A lone lysine near the end of a helix, charged among mostly nonpolar neighbours, is the landmark of this site on a helix-turn-helix transcriptional regulator from Gammaproteobacteria. The binder is a nanobody (VHH), numbered sequentially along its chain rather than by an antibody scheme. Every structure and outcome here is computed, and none has been measured.

The target sequence, which may be one domain of the protein: MGKITQGEALRKLRVEVLGLKQDEYAKLVSVSRKTLSDVENNRGNYSADIINKIFKPFGLQTGLVPISKSLIASLFS

The starting nanobody: QVQLQESGGGLVQAGGSLRLSCAASGSLFSNNSMGWYRQAPGKEREFVATIAWDGEALYADSVKGRFTISRDNAKNTVYLQMNSLKPEDTAVYYCAVVQQRGGSITDFEVYWGQGTQVTVSS

Computed backbone of the complex, before any changes:
């Protein structure tokens, strides 16, 4: 499965949708260029609040996904 | 199906004003951000403005102070009020929506409108 990482998704959205350089995008969402570069390149650990702030121009936010559908089903059986 | 329909383009004299509209069909946009982009002949598409579900607006430097983005959530419609228009604002204007489909931040689709022509004569 050719899933993209969170950082790859951000770079794709920044480049292909907005057409902005990293410093321009960092200014737009009020984070440092280092923070943006780290997130795009999967470096470091950043809070969900920081990730949500960075993705807000696209209306994207972190959430929970089920990791086991059979476990969820058995809890309700 | 989600569809985006731009309207409001046309020919206007420099210094004039136009208001673009982008209506989204399908009633699926509860947490979307909508944006405007433009492409002049022979140039790459450029970001103009985006507005989040909560009304927070962001603008390209080239349009700050002249353009205002707004949304009417009841109608799933975004507007771009363009004042003090210049010949360099001439372009096809596109609206776009990024819609998150699930809990993962990477699980999204991008929808583009067909575009509306804005022509600013000197």

That lysine, target Lys56, forms salt bridges with Asp54 and Glu56 in the binder's CDR2. CDR1 meets the backbone around target Gly59, CDR3 lies across target Gln6, Ala9, Leu13 and Leu60, and framework aromatics cover target Val17 and Leu18. Each variant is made from the running best and compared with it.

L58R changes a CDR2 leucine that rests on target Leu28 and Pro57. The variant is about as good a predicted binder as the start, which remains the running best. Arginine keeps both contacts and adds a hydrogen bond to the Leu28 backbone, so its long aliphatic stem probably stands in for leucine.

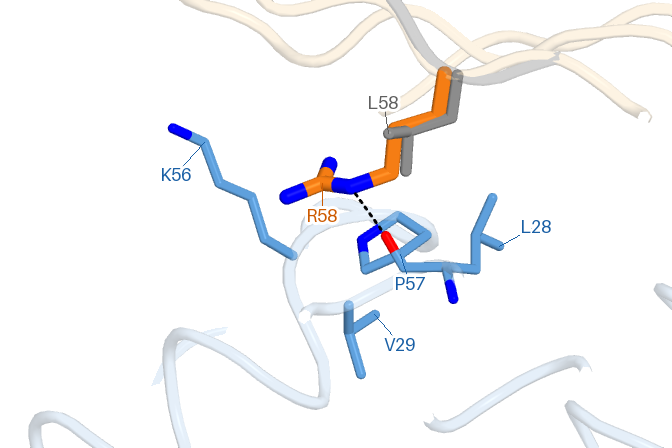
L58R beside target Leu28, Val29, Lys56 and Pro57, with the old side chain gray, the new one orange and target residues blue. Throughout, dashed lines are the polar contacts of just the one model drawn; the text goes by what most predictions agree on, which may be fewer bonds.

F108V replaces the CDR3 ring that lies against target Ala9, Leu13 and Leu60. The result is a poorer predicted binder. It has no reliable docked structure, so new contacts cannot be read, but valine is plausibly too short to span these three nonpolar residues.

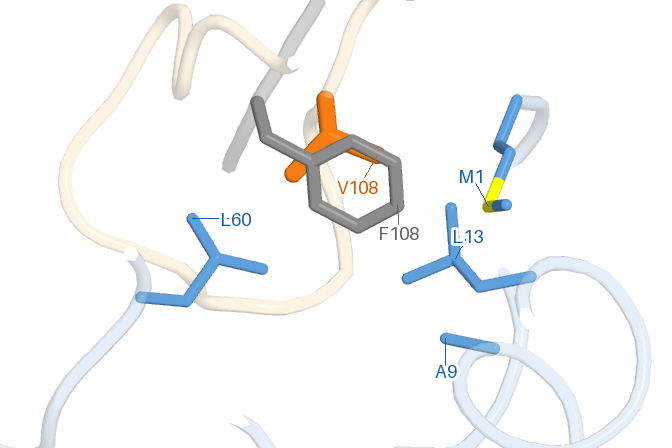
F108V with target Met1, Ala9, Leu13 and Leu60.

F29N+G103P alters CDR1 Phe29, which has no consistent target contact, and CDR3 Gly103, which shares a backbone hydrogen bond with target Gly63. This is a better predicted binder and becomes the running best. Asn29 also makes no steady contact, Pro103 leans on target Val65, and binder Ser33 shifts its hydrogen bonds from the backbone of target Lys56 and Gly59 to that of Pro57 and Phe58. Proline may steady the loop, but neither mutation is tested alone.

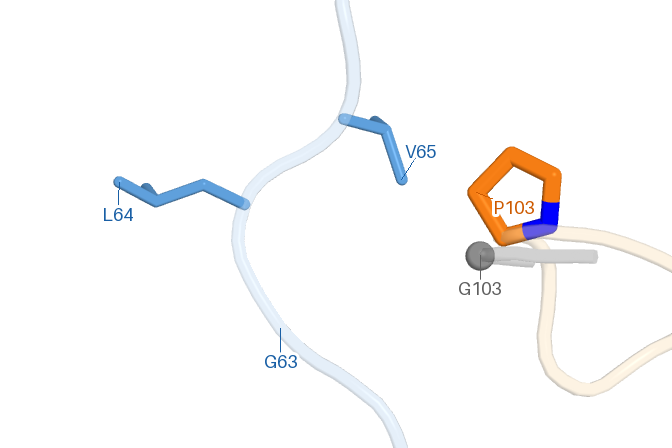
G103P with target Gly63, Leu64 and Val65.

T106A+V110F changes two CDR3 residues: Thr106 contacts target Gln6 and Ala9, and Val110 contacts target Val17. Together they make a far poorer predicted binder. Ala106 only grazes the target, Phe110 still meets Val17, and binder Arg45 loses its bond to the backbone of target Glu16. Either lost packing or added bulk could be responsible.

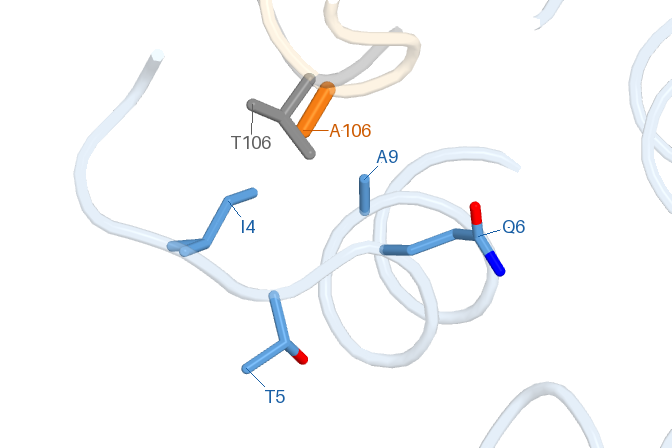
T106A with target Ile4, Thr5, Gln6 and Ala9.

T50W puts tryptophan in place of a CDR2 threonine that lightly touches target Pro57. The variant is a much poorer predicted binder. Yet Trp50 reaches target Val17, Leu18, Pro57 and Phe58 and hydrogen-bonds to the Pro57 backbone. These contacts do not explain the loss, though so large a ring may strain the fit. More contact need not mean a better design.

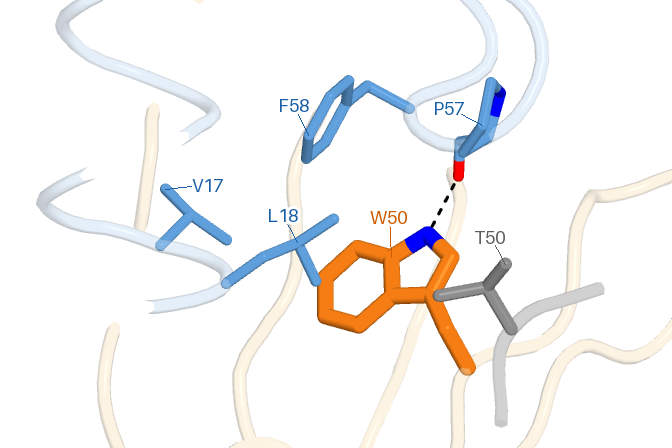
T50W with target Val17, Leu18, Pro57 and Phe58.

I105V+F108I trims CDR3 Ile105, which nestles against target Gln6, Phe55, Leu60, Gln61 and Thr62, along with Phe108 on target Ala9, Leu13 and Leu60. A far poorer predicted binder results. The complex cannot be modelled with confidence. Position 108 has again lost its ring, although this pair alone cannot assign the blame.

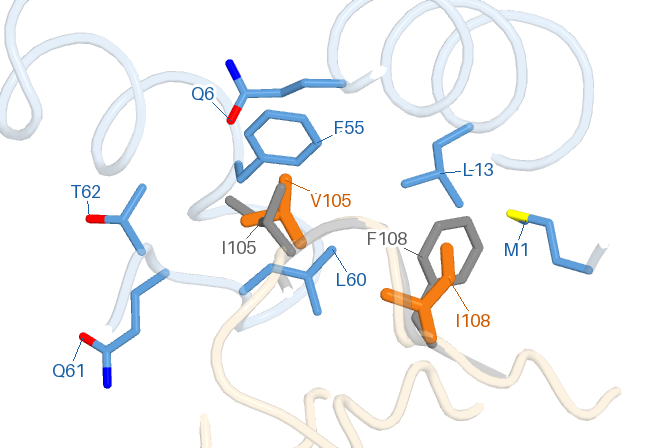
I105V+F108I with target Met1, Gln6, Leu13, Phe55, Leu60, Gln61 and Thr62.

Q99I swaps a CDR3 glutamine that only brushes target Leu60. It yields a better predicted binder and joins F29N+G103P in the running best. Isoleucine touches Leu60 just as faintly, so the contacts offer no explanation. A β-branched residue might help hold the base of CDR3 in an extended shape.

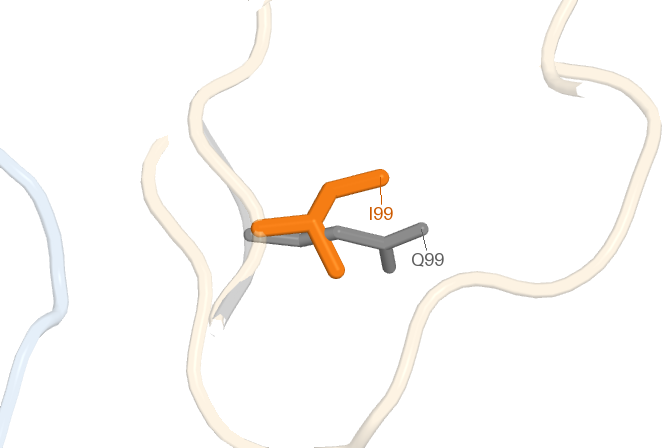
Q99I, with no target residue close enough to be drawn.

Y59L replaces a CDR2 tyrosine in marginal contact with target Leu28. This is a far poorer predicted binder. Leucine's contact is equally marginal, but three contacts of the running best vanish elsewhere: binder Asn31 with target Gln61, binder Ala52 with target Lys56, and binder Trp53 with target Gly59. The tyrosine may support the nanobody's own structure.

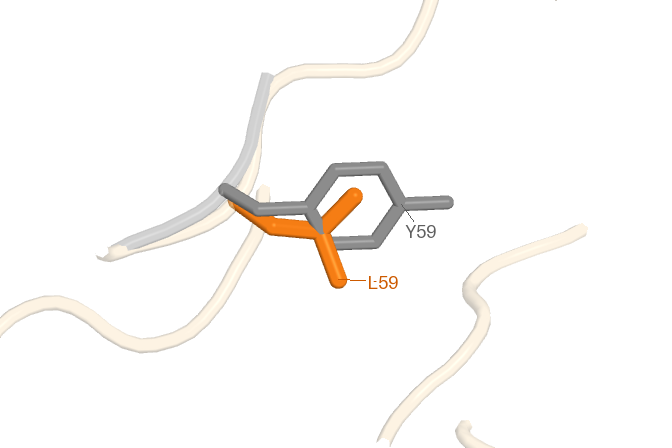
Y59L, with no target residue near enough to be shown.

A52T enlarges the CDR2 alanine that sits against target Lys56. The change gives a much poorer predicted binder. Threonine still meets the lysine, but binder Asn31, Ser33 and Trp53 each lose a contact with the target loop region from Phe58 to Gln61. A branched, polar side chain may fit badly against the lysine's hydrocarbon stem.

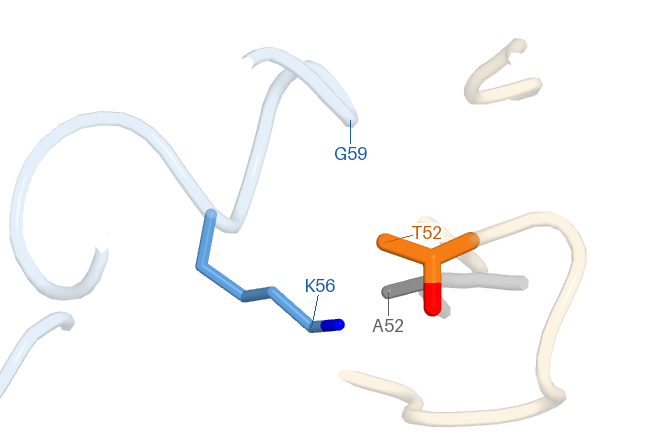
A52T with target Lys56 and Gly59.

S33F changes the CDR1 serine that hydrogen-bonds to the backbone of target Pro57 and Phe58 and also lies against Phe58. The variant is a far poorer predicted binder. No dependable binding arrangement emerges. Phenylalanine has no hydroxyl to offer and is probably too large for such a close approach to the backbone.

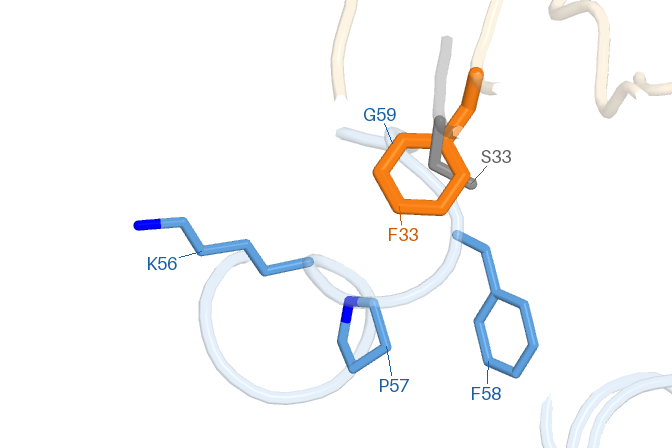
S33F with target Lys56, Pro57, Phe58 and Gly59.

L58T shortens the CDR2 leucine on target Leu28 and Pro57. It too is a much poorer predicted binder. Threonine reaches neither residue and only skims target Lys56, while binder Asn31, Ala52 and Trp53 lose contacts. Since arginine was tolerated, reach seems to matter more here than a wholly nonpolar side chain.

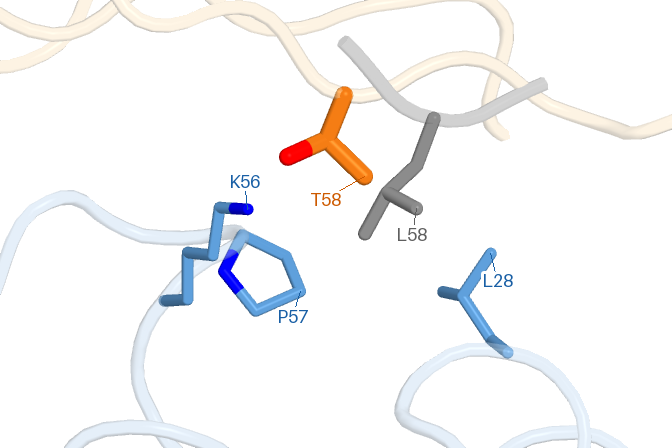
L58T with target Leu28, Lys56 and Pro57.

A52S adds a hydroxyl to the alanine facing target Lys56. Small as the mutation is, the outcome is a far poorer predicted binder. Serine hardly touches the lysine, and binder Asn31, Ser33 and Trp53 lose the same contacts as with threonine. Both results suggest that a hydroxyl is unwelcome in this snug spot.

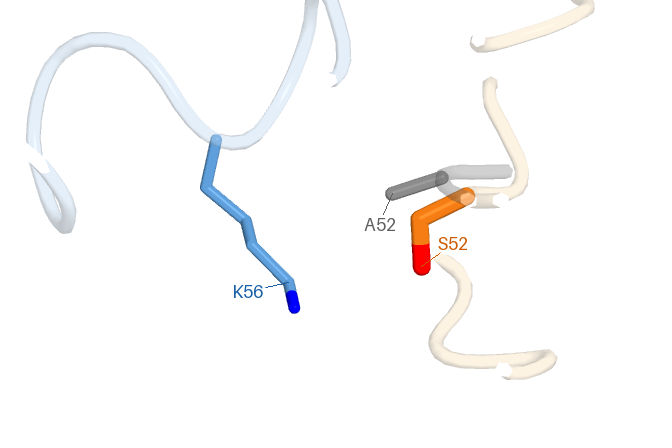
A52S with target Lys56.

I105V, now alone, removes one carbon from the CDR3 residue set against target Gln6, Phe55, Leu60, Gln61 and Thr62. The variant is a comparable predicted binder, and the running best keeps Ile105. Valine preserves all these contacts. This points to F108I as the likelier problem in the earlier pair, although that pair was made before Q99I.

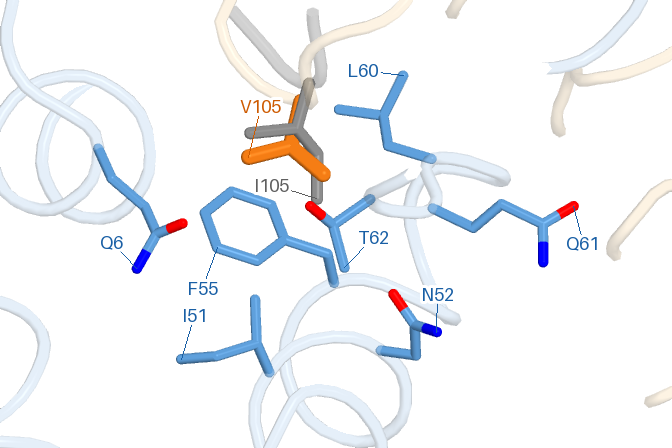
I105V with target Gln6, Ile51, Asn52, Phe55, Leu60, Gln61 and Thr62.

N32V+A52L changes CDR1 Asn32, whose backbone hydrogen-bonds to that of target Gly59, and Ala52 on target Lys56. The pair makes a far poorer predicted binder. Leu52 still meets the lysine, but Val32 has no lasting contact, and binder Asn31 and Ser33 each lose a hydrogen bond. CDR1 appears to be displaced, and either mutation could be the cause.

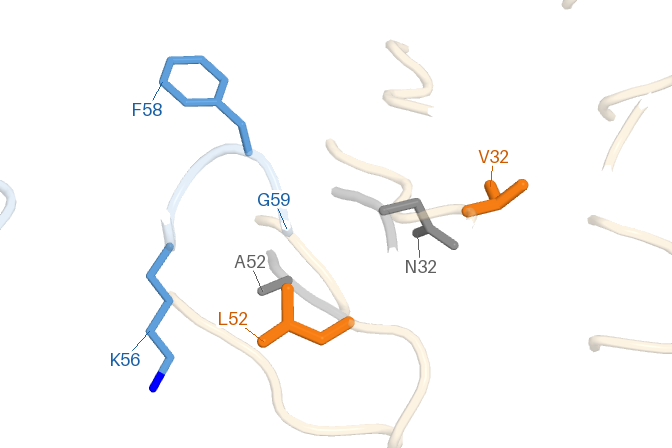
N32V+A52L with target Lys56, Phe58 and Gly59.

Q100N+V110T alters CDR3 Gln100, which lies on target Leu60 and bonds to the Gln61 backbone, and Val110 on target Val17. This gives a much poorer predicted binder. Asn100 keeps Leu60 but loses the hydrogen bond, and Thr110 only grazes target Leu13 and Val17. Shorter reach at one position and polarity at the other may both contribute.

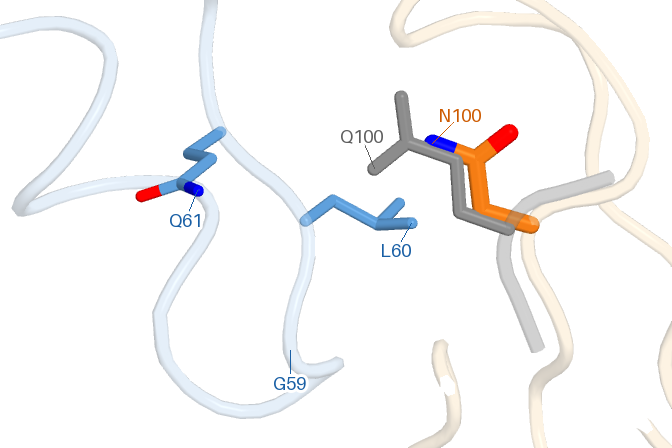
Q100N with target Gly59, Leu60 and Gln61.

N31Q lengthens the CDR1 asparagine that hydrogen-bonds to target Gln61. The longer amide makes for a far poorer predicted binder. Gln31 barely reaches target Gly59 and Gln61, the bond is gone, and binder Ser33 loses its bond to target Phe58. The extra methylene probably carries the amide out of position.

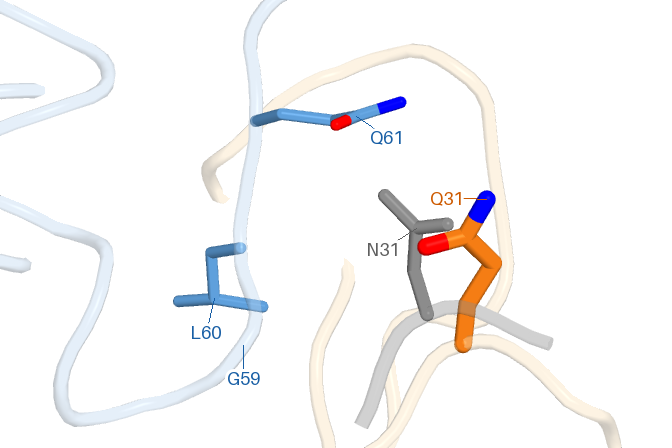
N31Q with target Gly59, Leu60 and Gln61.

S33W replaces the serine bonded to the backbone of target Pro57 and Phe58. The variant is a much poorer predicted binder. Tryptophan lies on target Pro57, Phe58 and Gly59 without those hydrogen bonds, and binder Asn31, Ala52 and Trp53 lose contacts. As with phenylalanine, a large ring seems a bad trade for a small hydroxyl.

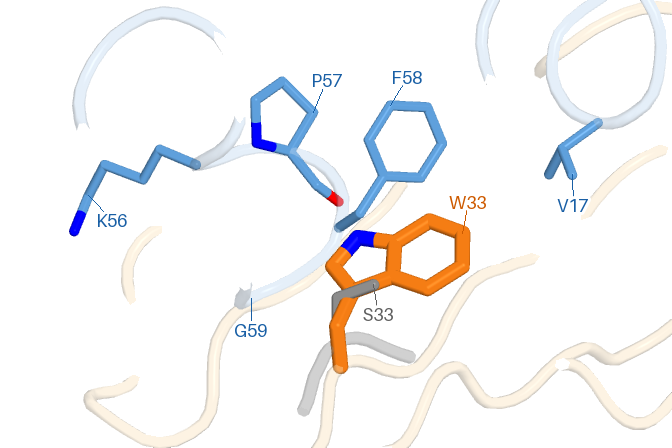
S33W with target Val17, Lys56, Pro57, Phe58 and Gly59.

I105T introduces a hydroxyl where isoleucine contacts target Gln6, Phe55, Leu60, Gln61 and Thr62. It is a poorer predicted binder. Threonine hydrogen-bonds to Gln6 and keeps the other contacts. Because the similarly shaped valine was tolerated, the likely cost is a polar group beside Phe55 and Leu60, which the new bond does not repay.

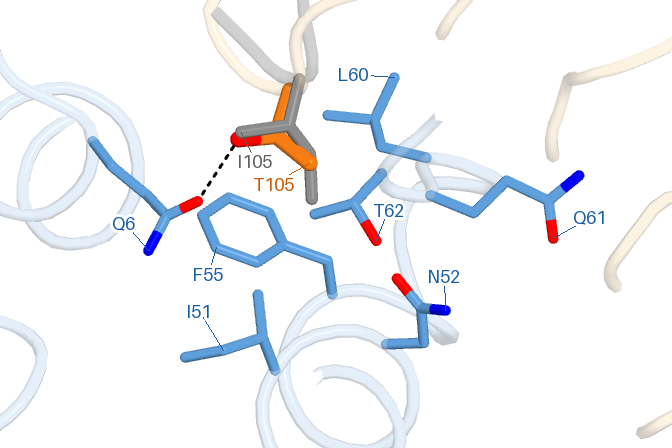
I105T with target Gln6, Ile51, Asn52, Phe55, Leu60, Gln61 and Thr62.

L58F puts a ring in place of the CDR2 leucine on target Leu28 and Pro57. This variant is a better predicted binder and becomes the running best. Phenylalanine keeps both contacts and extends to target Lys56. Its broad face probably covers this patch more fully, consistent with long arginine being tolerated and short threonine faring badly.

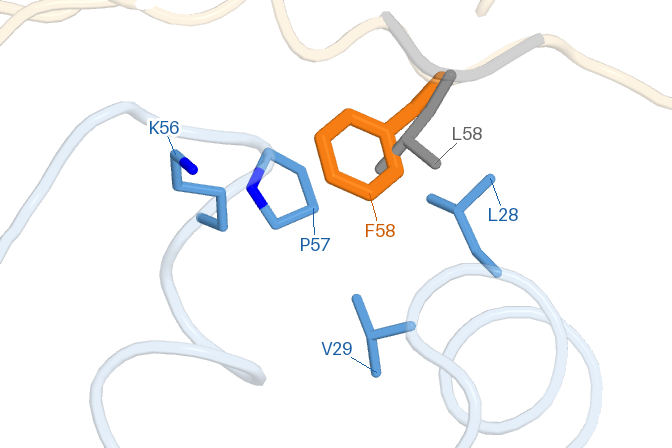
L58F with target Leu28, Val29, Lys56 and Pro57.

The best design overall carries F29N+L58F+Q99I+G103P. It is a far better predicted binder than the start, and its interface is modelled with confidence.

Its sequence: QVQLQESGGGLVQAGGSLRLSCAASGSLNSNNSMGWYRQAPGKEREFVATIAWDGEAFYADSVKGRFTISRDNAKNTVYLQMNSLKPEDTAVYYCAVVIQRGPSITDFEVYWGQGTQVTVSS

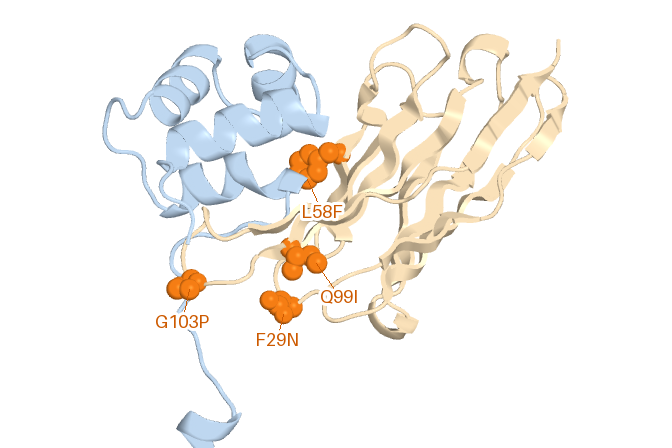
The whole final complex, with the target pale blue, the binder pale orange and side chains that differ from the start as orange spheres.

For this target, the predictions favor broad nonpolar cover around precisely sized polar contacts. They prefer phenylalanine at binder position 108, over target Ala9, Leu13 and Leu60, and at position 58, over target Leu28, Lys56 and Pro57. Position 105 suits isoleucine or valine, and position 52 suits alanine against the lysine. Along the target stretch from Pro57 to Gln61, they favor Asn31 and Ser33 for hydrogen bonds, with Thr50 kept small.

Binder Asn32, Gln100, Thr106 and Val110 also look worth keeping, though each was changed only in a pair. The salt bridges from binder Asp54 and Glu56 to target Lys56, and the framework contacts of Tyr37, Phe47 and Trp112 around target Val17 and Leu18, persist but were never tested by mutation. Away from close contact, the predictions favor Ile99, Tyr59 and the combination of Asn29 with Pro103. They disfavor large rings at binder positions 33 and 50, hydroxyls at 52 and 105, a longer amide at 31, and smaller branched side chains at 58 and 108.